Nanobody design against a Brachyspira PepSY-like protein

The target is a putative beta-lactamase-inhibitor-like, PepSY-like domain-containing protein from Brachyspira, possibly represented here by one domain.

Target sequence: MTNSLNLFIKITPSQLPENIRRFIASNYSKAKIVYIDKVKDQYEIKLSNGTYINFDKNGAWNYISSDDKLSENILPKTIASKIKNIMKKYNNAYVFEISKRIEFYRIRLTNSLEICIKNNGQLIIA

Starting nanobody sequence: DVQLVESGGGLVQPGGSLRLSCVASGFTFSTADMGWVRQAPGKGLEWVSYILSSGATIYADSVEGRFAISRDNAKNTLYLQMNRLKPEDTAVYYCAKEYPLFRGRGSGYEFIAGQGTQVTVSS

Predicted structure:
């Protein structure tokens, strides 16, 4: 039986694990936290700049989306570099969503393209 | 209720092949991203392969070139063709569906898996 309810608990910023608080302060210092939802030791944080960030139970992010252009500063440099090179072809599109899976990143563009990049940098296009 | 039923495991000699199947119900299969994970004796779960609803396939380095994931949306069935099997491939294989914990695709995940099917590669 896999039928379970996802019970969201609203928490305050002081209730976040310290490593998540430091991540937000370091990478989003000009944004304010709008809300935090917690489920099963995982967190979703909405920021005032329209960004959503999800963290796993260890405090590592695994999902980021934005209403506007998404900063790649949080990605490993080789992954960010490959995205930058791919985006040179698409001057009217930008990255709005990044998911970190176990072995790859799934990157979605505003023009409906989806790019998958393995952790070793290998590009897989859907 | 989401249900995933794996089959096709068995005992096979090194170098042999097996084809695993997973029949799914309780959700819209054609829009789901699906995968295979495995657990060797005394070890944790290891991701094997992933297939997106778009049809794109992704493999762990240890199986790339030997395993092929596929799906048949008309039959709600996920497949894993395993070729050139090695003793290191011995594990219980689970069909897995991502279950998002938060709103929107790509947010935090919990995997839903079936009972598993045993694959044993031994001479």
């Amino acid at each position: 039986m896999t039928n379970s309810l996802n019970l969201f608990i609203k928490i305050t910023p002081s209730q976040l694990p310290e490593n998540i608080r430091r991540f937000i302060a370091s990478n989003y210092s000009k944004a304010k936290i709008v809300y935090i939802d917690k489920v099963k030791d995982q967190y979703e944080i909405k920021l005032s700049n329209g960004t959503y960030i999800n963290f796993d139970k260890n405090g590592a992010w695994n999902y980021i989306s934005s209403d506007d252009k998404l900063s790649e500063n949080i990605l490993p440099k080789t992954i960010a570099s490959k995205i930058k090179n791919i985006m040179k072809k698409y001057n009217n599109a930008y990255v709005f969503e990044i998911s970190k899976r176990i072995e790859f990143y799934r990157i979605r563009l505003t023009n409906s393209l989806e790019i998958c990049i393995k952790n070793n940098g290998q590009l897989i296009i859907a | 209720d989401v249900q995933l039923v794996e089959s096709g495991g068995g005992l096979v000699q090194p170098g042999g092949s097996l084809r695993l199947s997973c029949v799914a119900s309780g959700f819209t299969f054609s829009t789901a991203d699906m995968g295979w994970v495995r657990q060797a004796p005394g070890k944790g779960l290891e991701w094997v392969s992933y297939i997106l609803s778009s049809g794109a396939t992704i493999y762990a380095d240890s199986v790339e070139g030997r395993f092929a994931i596929s799906r048949d949306n008309a039959k709600n069935t996920l497949y894993l063709q395993m070729n050139r099997l090695k003793p290191e491939d011995t594990a219980v294989y689970y069909c897995a569906k991502e279950y998002p914990l938060f709103r929107g695709r790509g947010s935090g995940y919990e995997f839903i898996a079936g009972q598993g099917t045993q694959v044993t590669v031994s001479s």

The site lies mostly on strands. Target F104, C116 and I124 form a nonpolar patch among the basic R101, R106 and K118, facing the binder's CDR2. A second patch, around target V39, Q42 and E44, receives CDR3. Numbering is sequential along each chain and follows no antibody scheme.

All structures are computed, and each effect on binding is judged from the modelled interface rather than measured. The starting nanobody serves as the current lead until a mutant improves on it.

The first mutant is E98W+G108T. Binder E98, in CDR3, forms a salt bridge with target R101, while G108 only grazes the target. Predicted binding is unchanged. Neither new residue makes a steady contact, and binder E110 loses its bridge to target K40, so both salt bridges appear dispensable here.

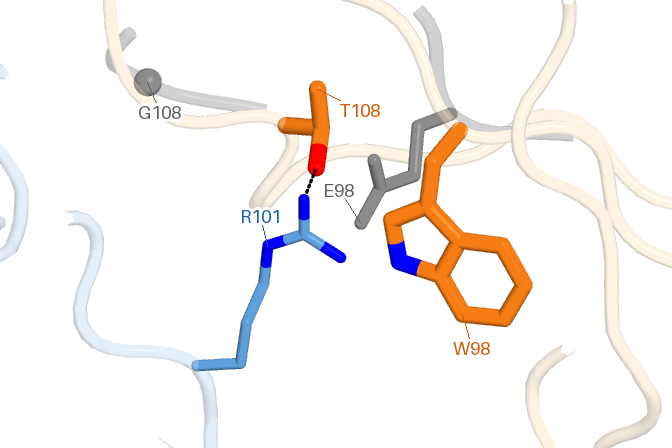
G108T and E98W near target R101, with the old binder overlaid on the new pose; old side chains are gray, new ones orange and target residues blue. Dashes in these pictures mark polar contacts in a single prediction; the text follows the consensus of the predictions, so the two can differ.

Y50G+Y99L replaces a CDR2 tyrosine that hydrogen-bonds to target R101 and rests against target F104, plus a CDR3 tyrosine with little contact. Predicted binding is reduced. The mutant cannot be placed reliably, perhaps because glycine leaves target F104 uncovered.

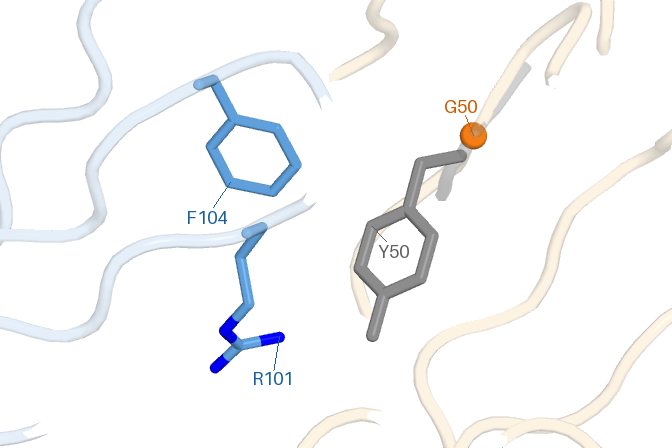
Y50G beside target R101 and F104.

In F102V+G106F, the original CDR3 phenylalanine lies against target F8, D37, V39, Q42, Y43 and E44, while the glycine skims the surface. The pair is expected to reduce affinity. No dependable pose emerges; valine may underfill the patch, or the added ring may crowd it.

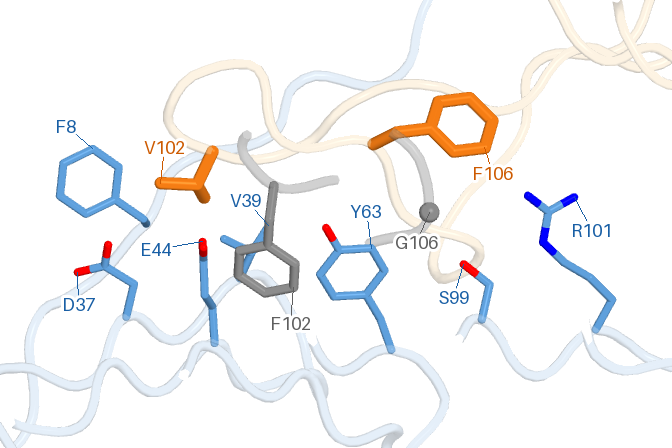
F102V and G106F with target F8, V39, E44, Y63 and R101.

L52R+G108Y+Y109T alters a CDR2 leucine lightly touching target R106, E114 and C116, the peripheral G108, and a tyrosine hydrogen-bonded to target R101. Predicted binding is greatly reduced, and the pose is uncertain. Repulsion between the new arginine and target R106 is one possible cause.

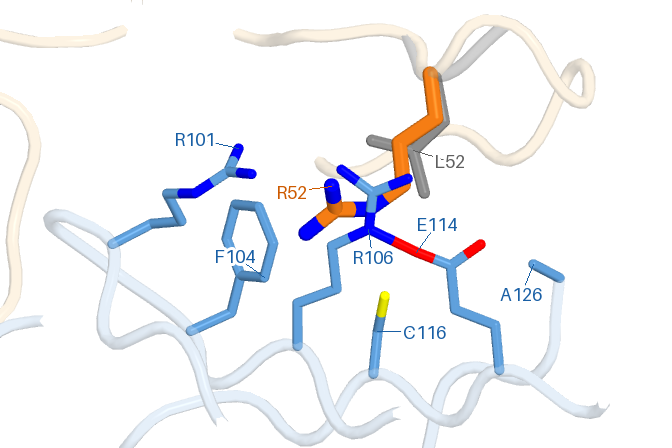
L52R overlaid on the earlier pose, near target R106, E114 and C116.

A56Y+R103F changes a CDR2 alanine touching target A126 and an arginine paired with target E44. Predicted binding is reduced. Without a reliable pose, crowding by tyrosine and loss of the salt bridge are both plausible explanations.

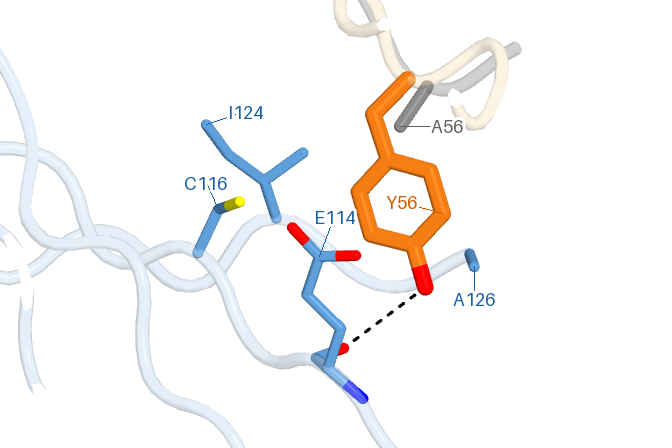
A56Y among target E114, C116, I124 and A126.

D33E+G108P lengthens the CDR1 acid paired with target R106 and stiffens the peripheral glycine position. Expected affinity stays about the same. Binder E33 reaches target R101 and R106, and P108 meets target Q42, but the nearby negative charge of target E114 may offset these gains.

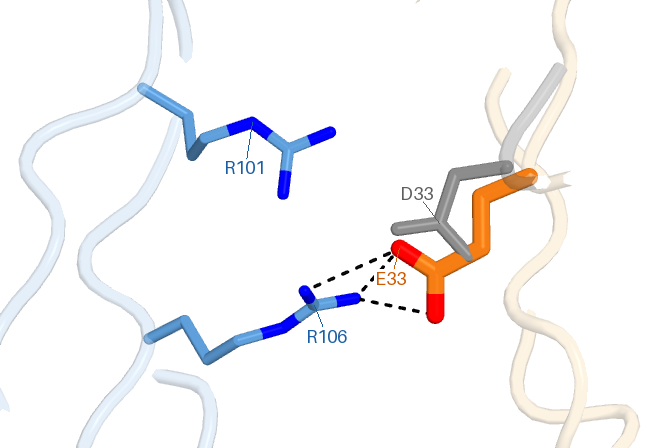
D33E with target R101 and R106.

Y50E+I58Y replaces two CDR2 residues covering target F104, with the isoleucine also touching target I124. Predicted binding is sharply reduced, with no trustworthy pose. A charge and a bulkier ring may both suit this nonpolar patch poorly.

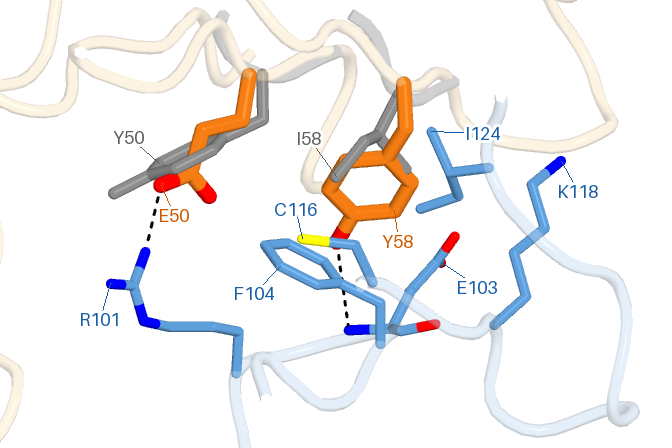
I58Y and Y50E near target R101, F104 and I124.

R105G+S107G removes an arginine brushing target Y63 and E97 and a serine lying against target N54 and Y63. Predicted binding is unchanged. The binder's G105 backbone hydrogen-bonds to target Y63, possibly compensating for looser packing at binder positions 107 and 101.

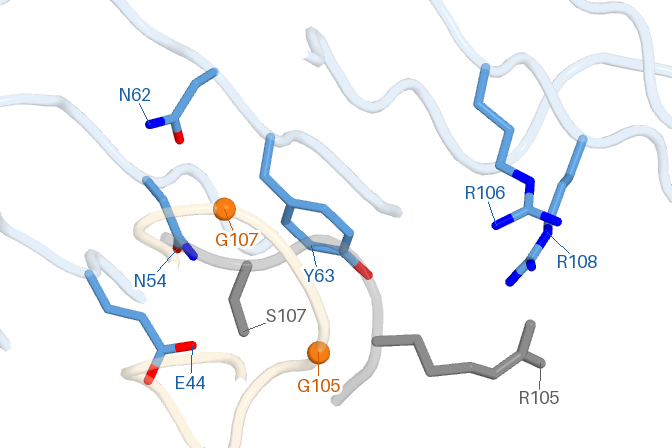
R105G and S107G with target N54, N62 and Y63.

A56I+G104R enlarges the alanine beside target A126 and a glycine with no steady contact. Predicted binding is improved, and this mutant becomes the current lead. Binder I56 spans target E114, C116 and A126, while R104 lies along target E44 and Y52 and hydrogen-bonds to target S65. Binder S54 also gains a hydrogen bond to target E114. Both replacements plausibly fill unused space, though their shares cannot be separated.

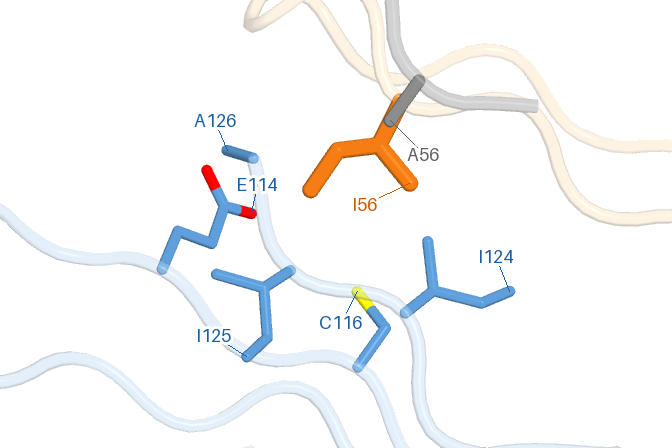
A56I with target E114, C116, I124 and A126.

Y50K+I58F+G108W changes the tyrosine on target F104, the isoleucine now against target F104, C116, K118 and I124, and the peripheral glycine. This is expected to reduce affinity greatly. The pose is unresolved, but lysine near target R101 and oversized rings are plausible liabilities.

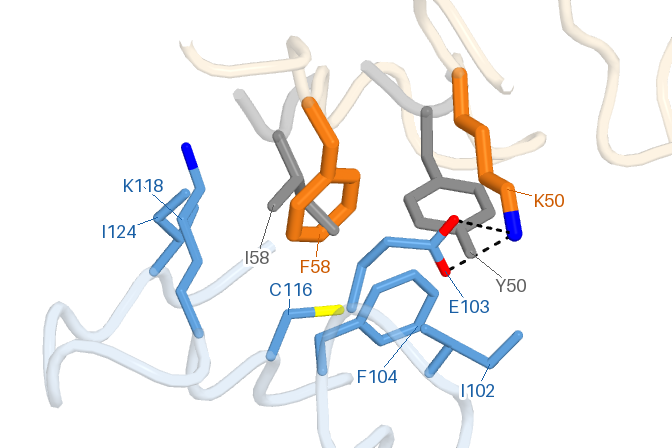
I58F and Y50K near target F104, C116, K118 and I124.

Y50I+I58V+L101V changes the same CDR2 pair over target F104, plus a CDR3 leucine that touches target V39 and Q42 and bonds through its backbone to target N6. The combination is expected to enhance affinity and becomes the current lead. The smaller side chains keep their packing partners, while binder W47, L52 and F102 gain contact with target F104, R106 and N54, respectively. Compact nonpolar residues may let the surfaces sit closer.

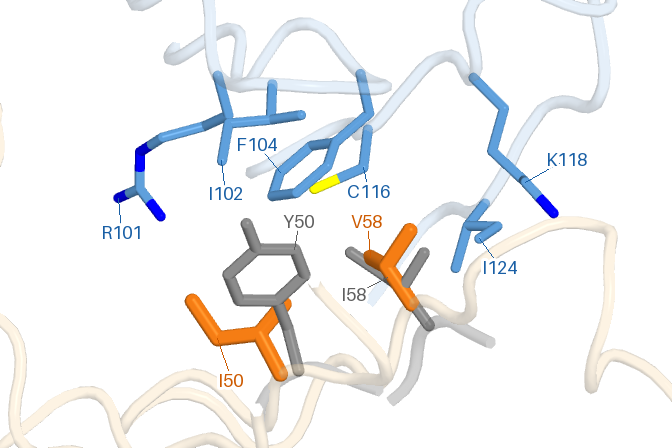
I58V and Y50I with target F104, C116, K118 and I124.

L52W+I56V enlarges the leucine now against target R106 and shortens the isoleucine on target E114, C116 and A126. Predicted binding is much reduced, and no convincing pose is found. Tryptophan may not fit, or valine may give up useful packing.

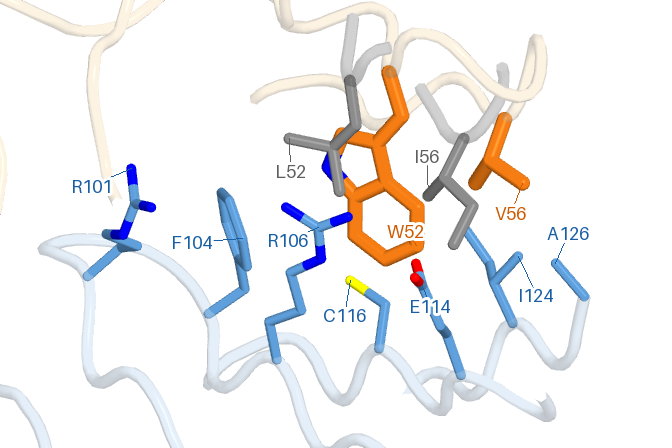
L52W and I56V near target R106, E114, C116 and A126.

F102R+G108L replaces the ring on the target's V39 patch and the glycine at its edge. Predicted binding is greatly reduced. The pose shifts, leaving binder R102 touching only target F8 and L108 against target E44, while neighbouring binder residues lose contacts with target V39, Y52 and Y63. A flexible, charged side chain probably cannot reproduce the ring's packing, although the leucine may contribute.

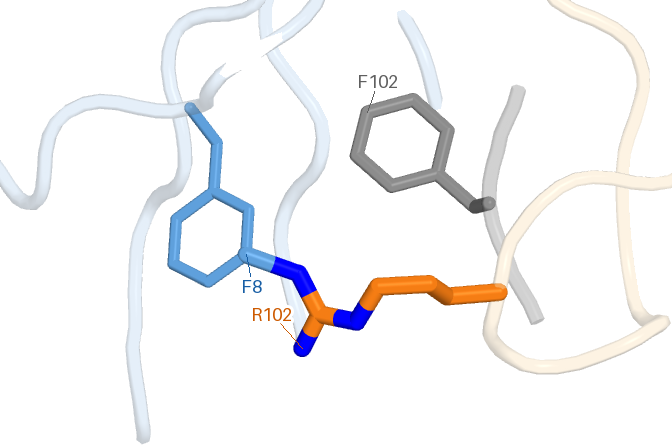
F102R beside target F8, with the old binder overlaid on the new pose.

V58I+G108P changes the valine on target F104, C116, K118 and I124, along with the lightly engaged glycine. Predicted binding is unchanged. Isoleucine keeps the same partners, suggesting that either side chain fits, although some contacts elsewhere lapse, including those of binder D33 and L52 with target R106.

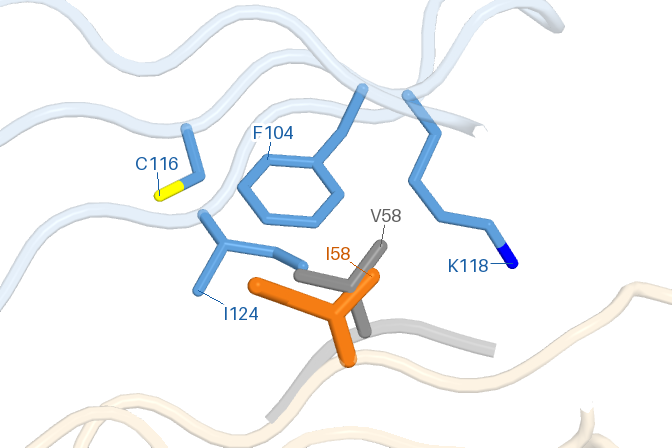
V58I among target F104, C116, K118 and I124.

F102L+R105V replaces the ring on the target's V39 patch and the arginine grazing target Y63 and E97. Expected affinity holds level. Leucine loses target F8 and D37 but keeps the rest of the patch, and binder R103 and S107 gain polar contacts with target D37 and N54, respectively. A sizeable nonpolar residue may therefore suffice at binder position 102.

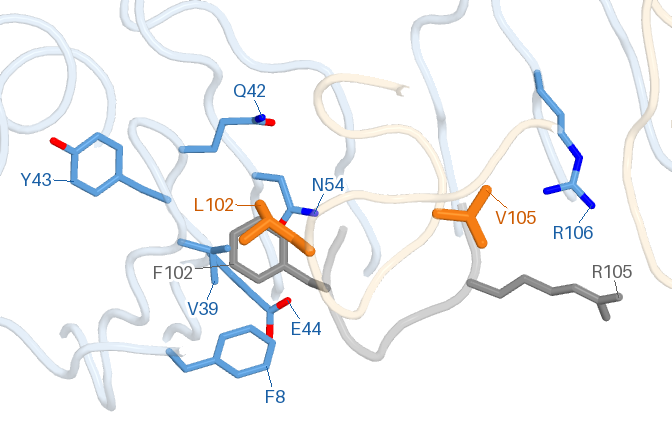
F102L and R105V with target F8, V39, Q42, E44 and R106.

R103P+S107G changes an arginine now resting on target F8 and a serine against target Y63. Predicted binding is improved, making this the current lead. Neither new residue has much contact, but binder R105 settles against target E44 and Y52 and bonds through its backbone to target Y63. Proline and glycine may reshape the loop favorably, outweighing losses such as the hydrogen bond from binder Y109 to target R101.

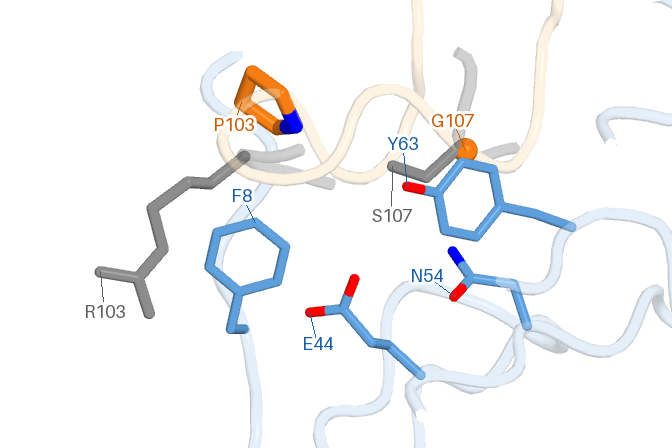
S107G and R103P with target F8, E44, N54 and Y63.

I56H+R105I replaces the isoleucine on target E114, C116 and A126 and the arginine on target E44, Y52 and Y63. Predicted binding is strongly reduced. Both positions keep their partners, and histidine adds a hydrogen bond to target E114, so local contacts do not explain the drop. Farther away, binder W47 loses target I102 and F104, and D61 loses its bond to target N120.

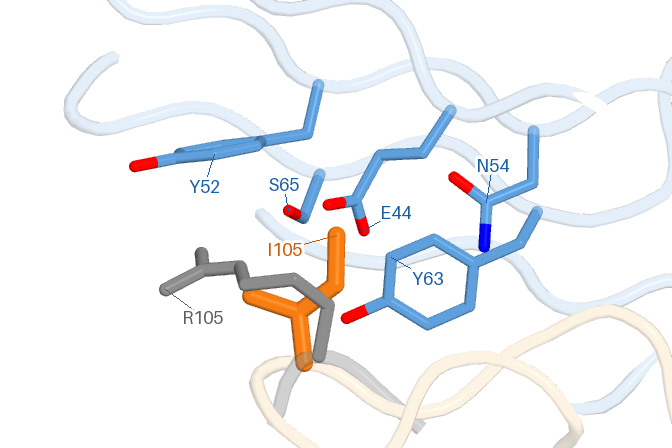
R105I near target E44, Y52 and Y63.

The best design overall is Y50I+A56I+I58V+L101V+R103P+G104R+S107G. Its predicted binding is greatly improved over the start, with moderate confidence in the modelled interface.

Final nanobody sequence: DVQLVESGGGLVQPGGSLRLSCVASGFTFSTADMGWVRQAPGKGLEWVSIILSSGITVYADSVEGRFAISRDNAKNTLYLQMNRLKPEDTAVYYCAKEYPVFPRRGGGYEFIAGQGTQVTVSS

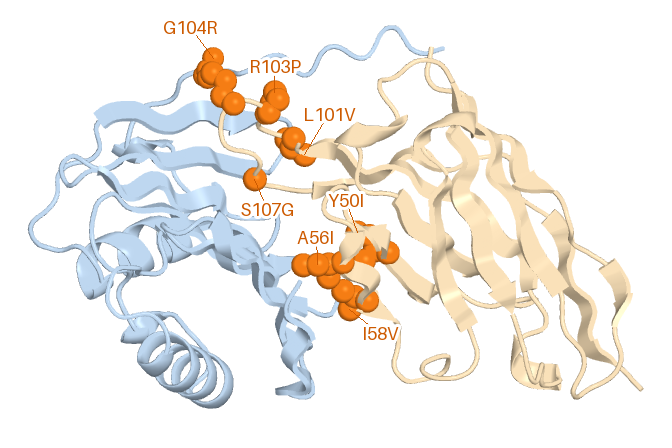
The final complex, with the target pale blue, the binder pale orange and side chains that differ from the start as orange spheres.

The predictions favor a binder that covers both patches closely. Around target F104 and its neighbours, they favor compact, branched nonpolar residues: binder I50, I56 and valine or isoleucine at 58, supported by W47. On the target's V39 patch, they favor binder V101 and phenylalanine or leucine at 102, followed by a loop with P103 and G107 in which R104 reaches target D37 and R105 lies along target E44, Y52 and Y63. Binder acids complement the target's basic residues, with D33 and E98 at target R101, D61 and E64 at target K118, and E110 at target K40, though not every bridge seems necessary.

The predictions disfavor mutants with glycine or a charge at binder position 50, aromatic rings at 56 or 58, arginine or tryptophan at 52, valine or arginine at 102, or bulky residues at 108. Each of these replacements comes with others, so the individual cautions remain inferences.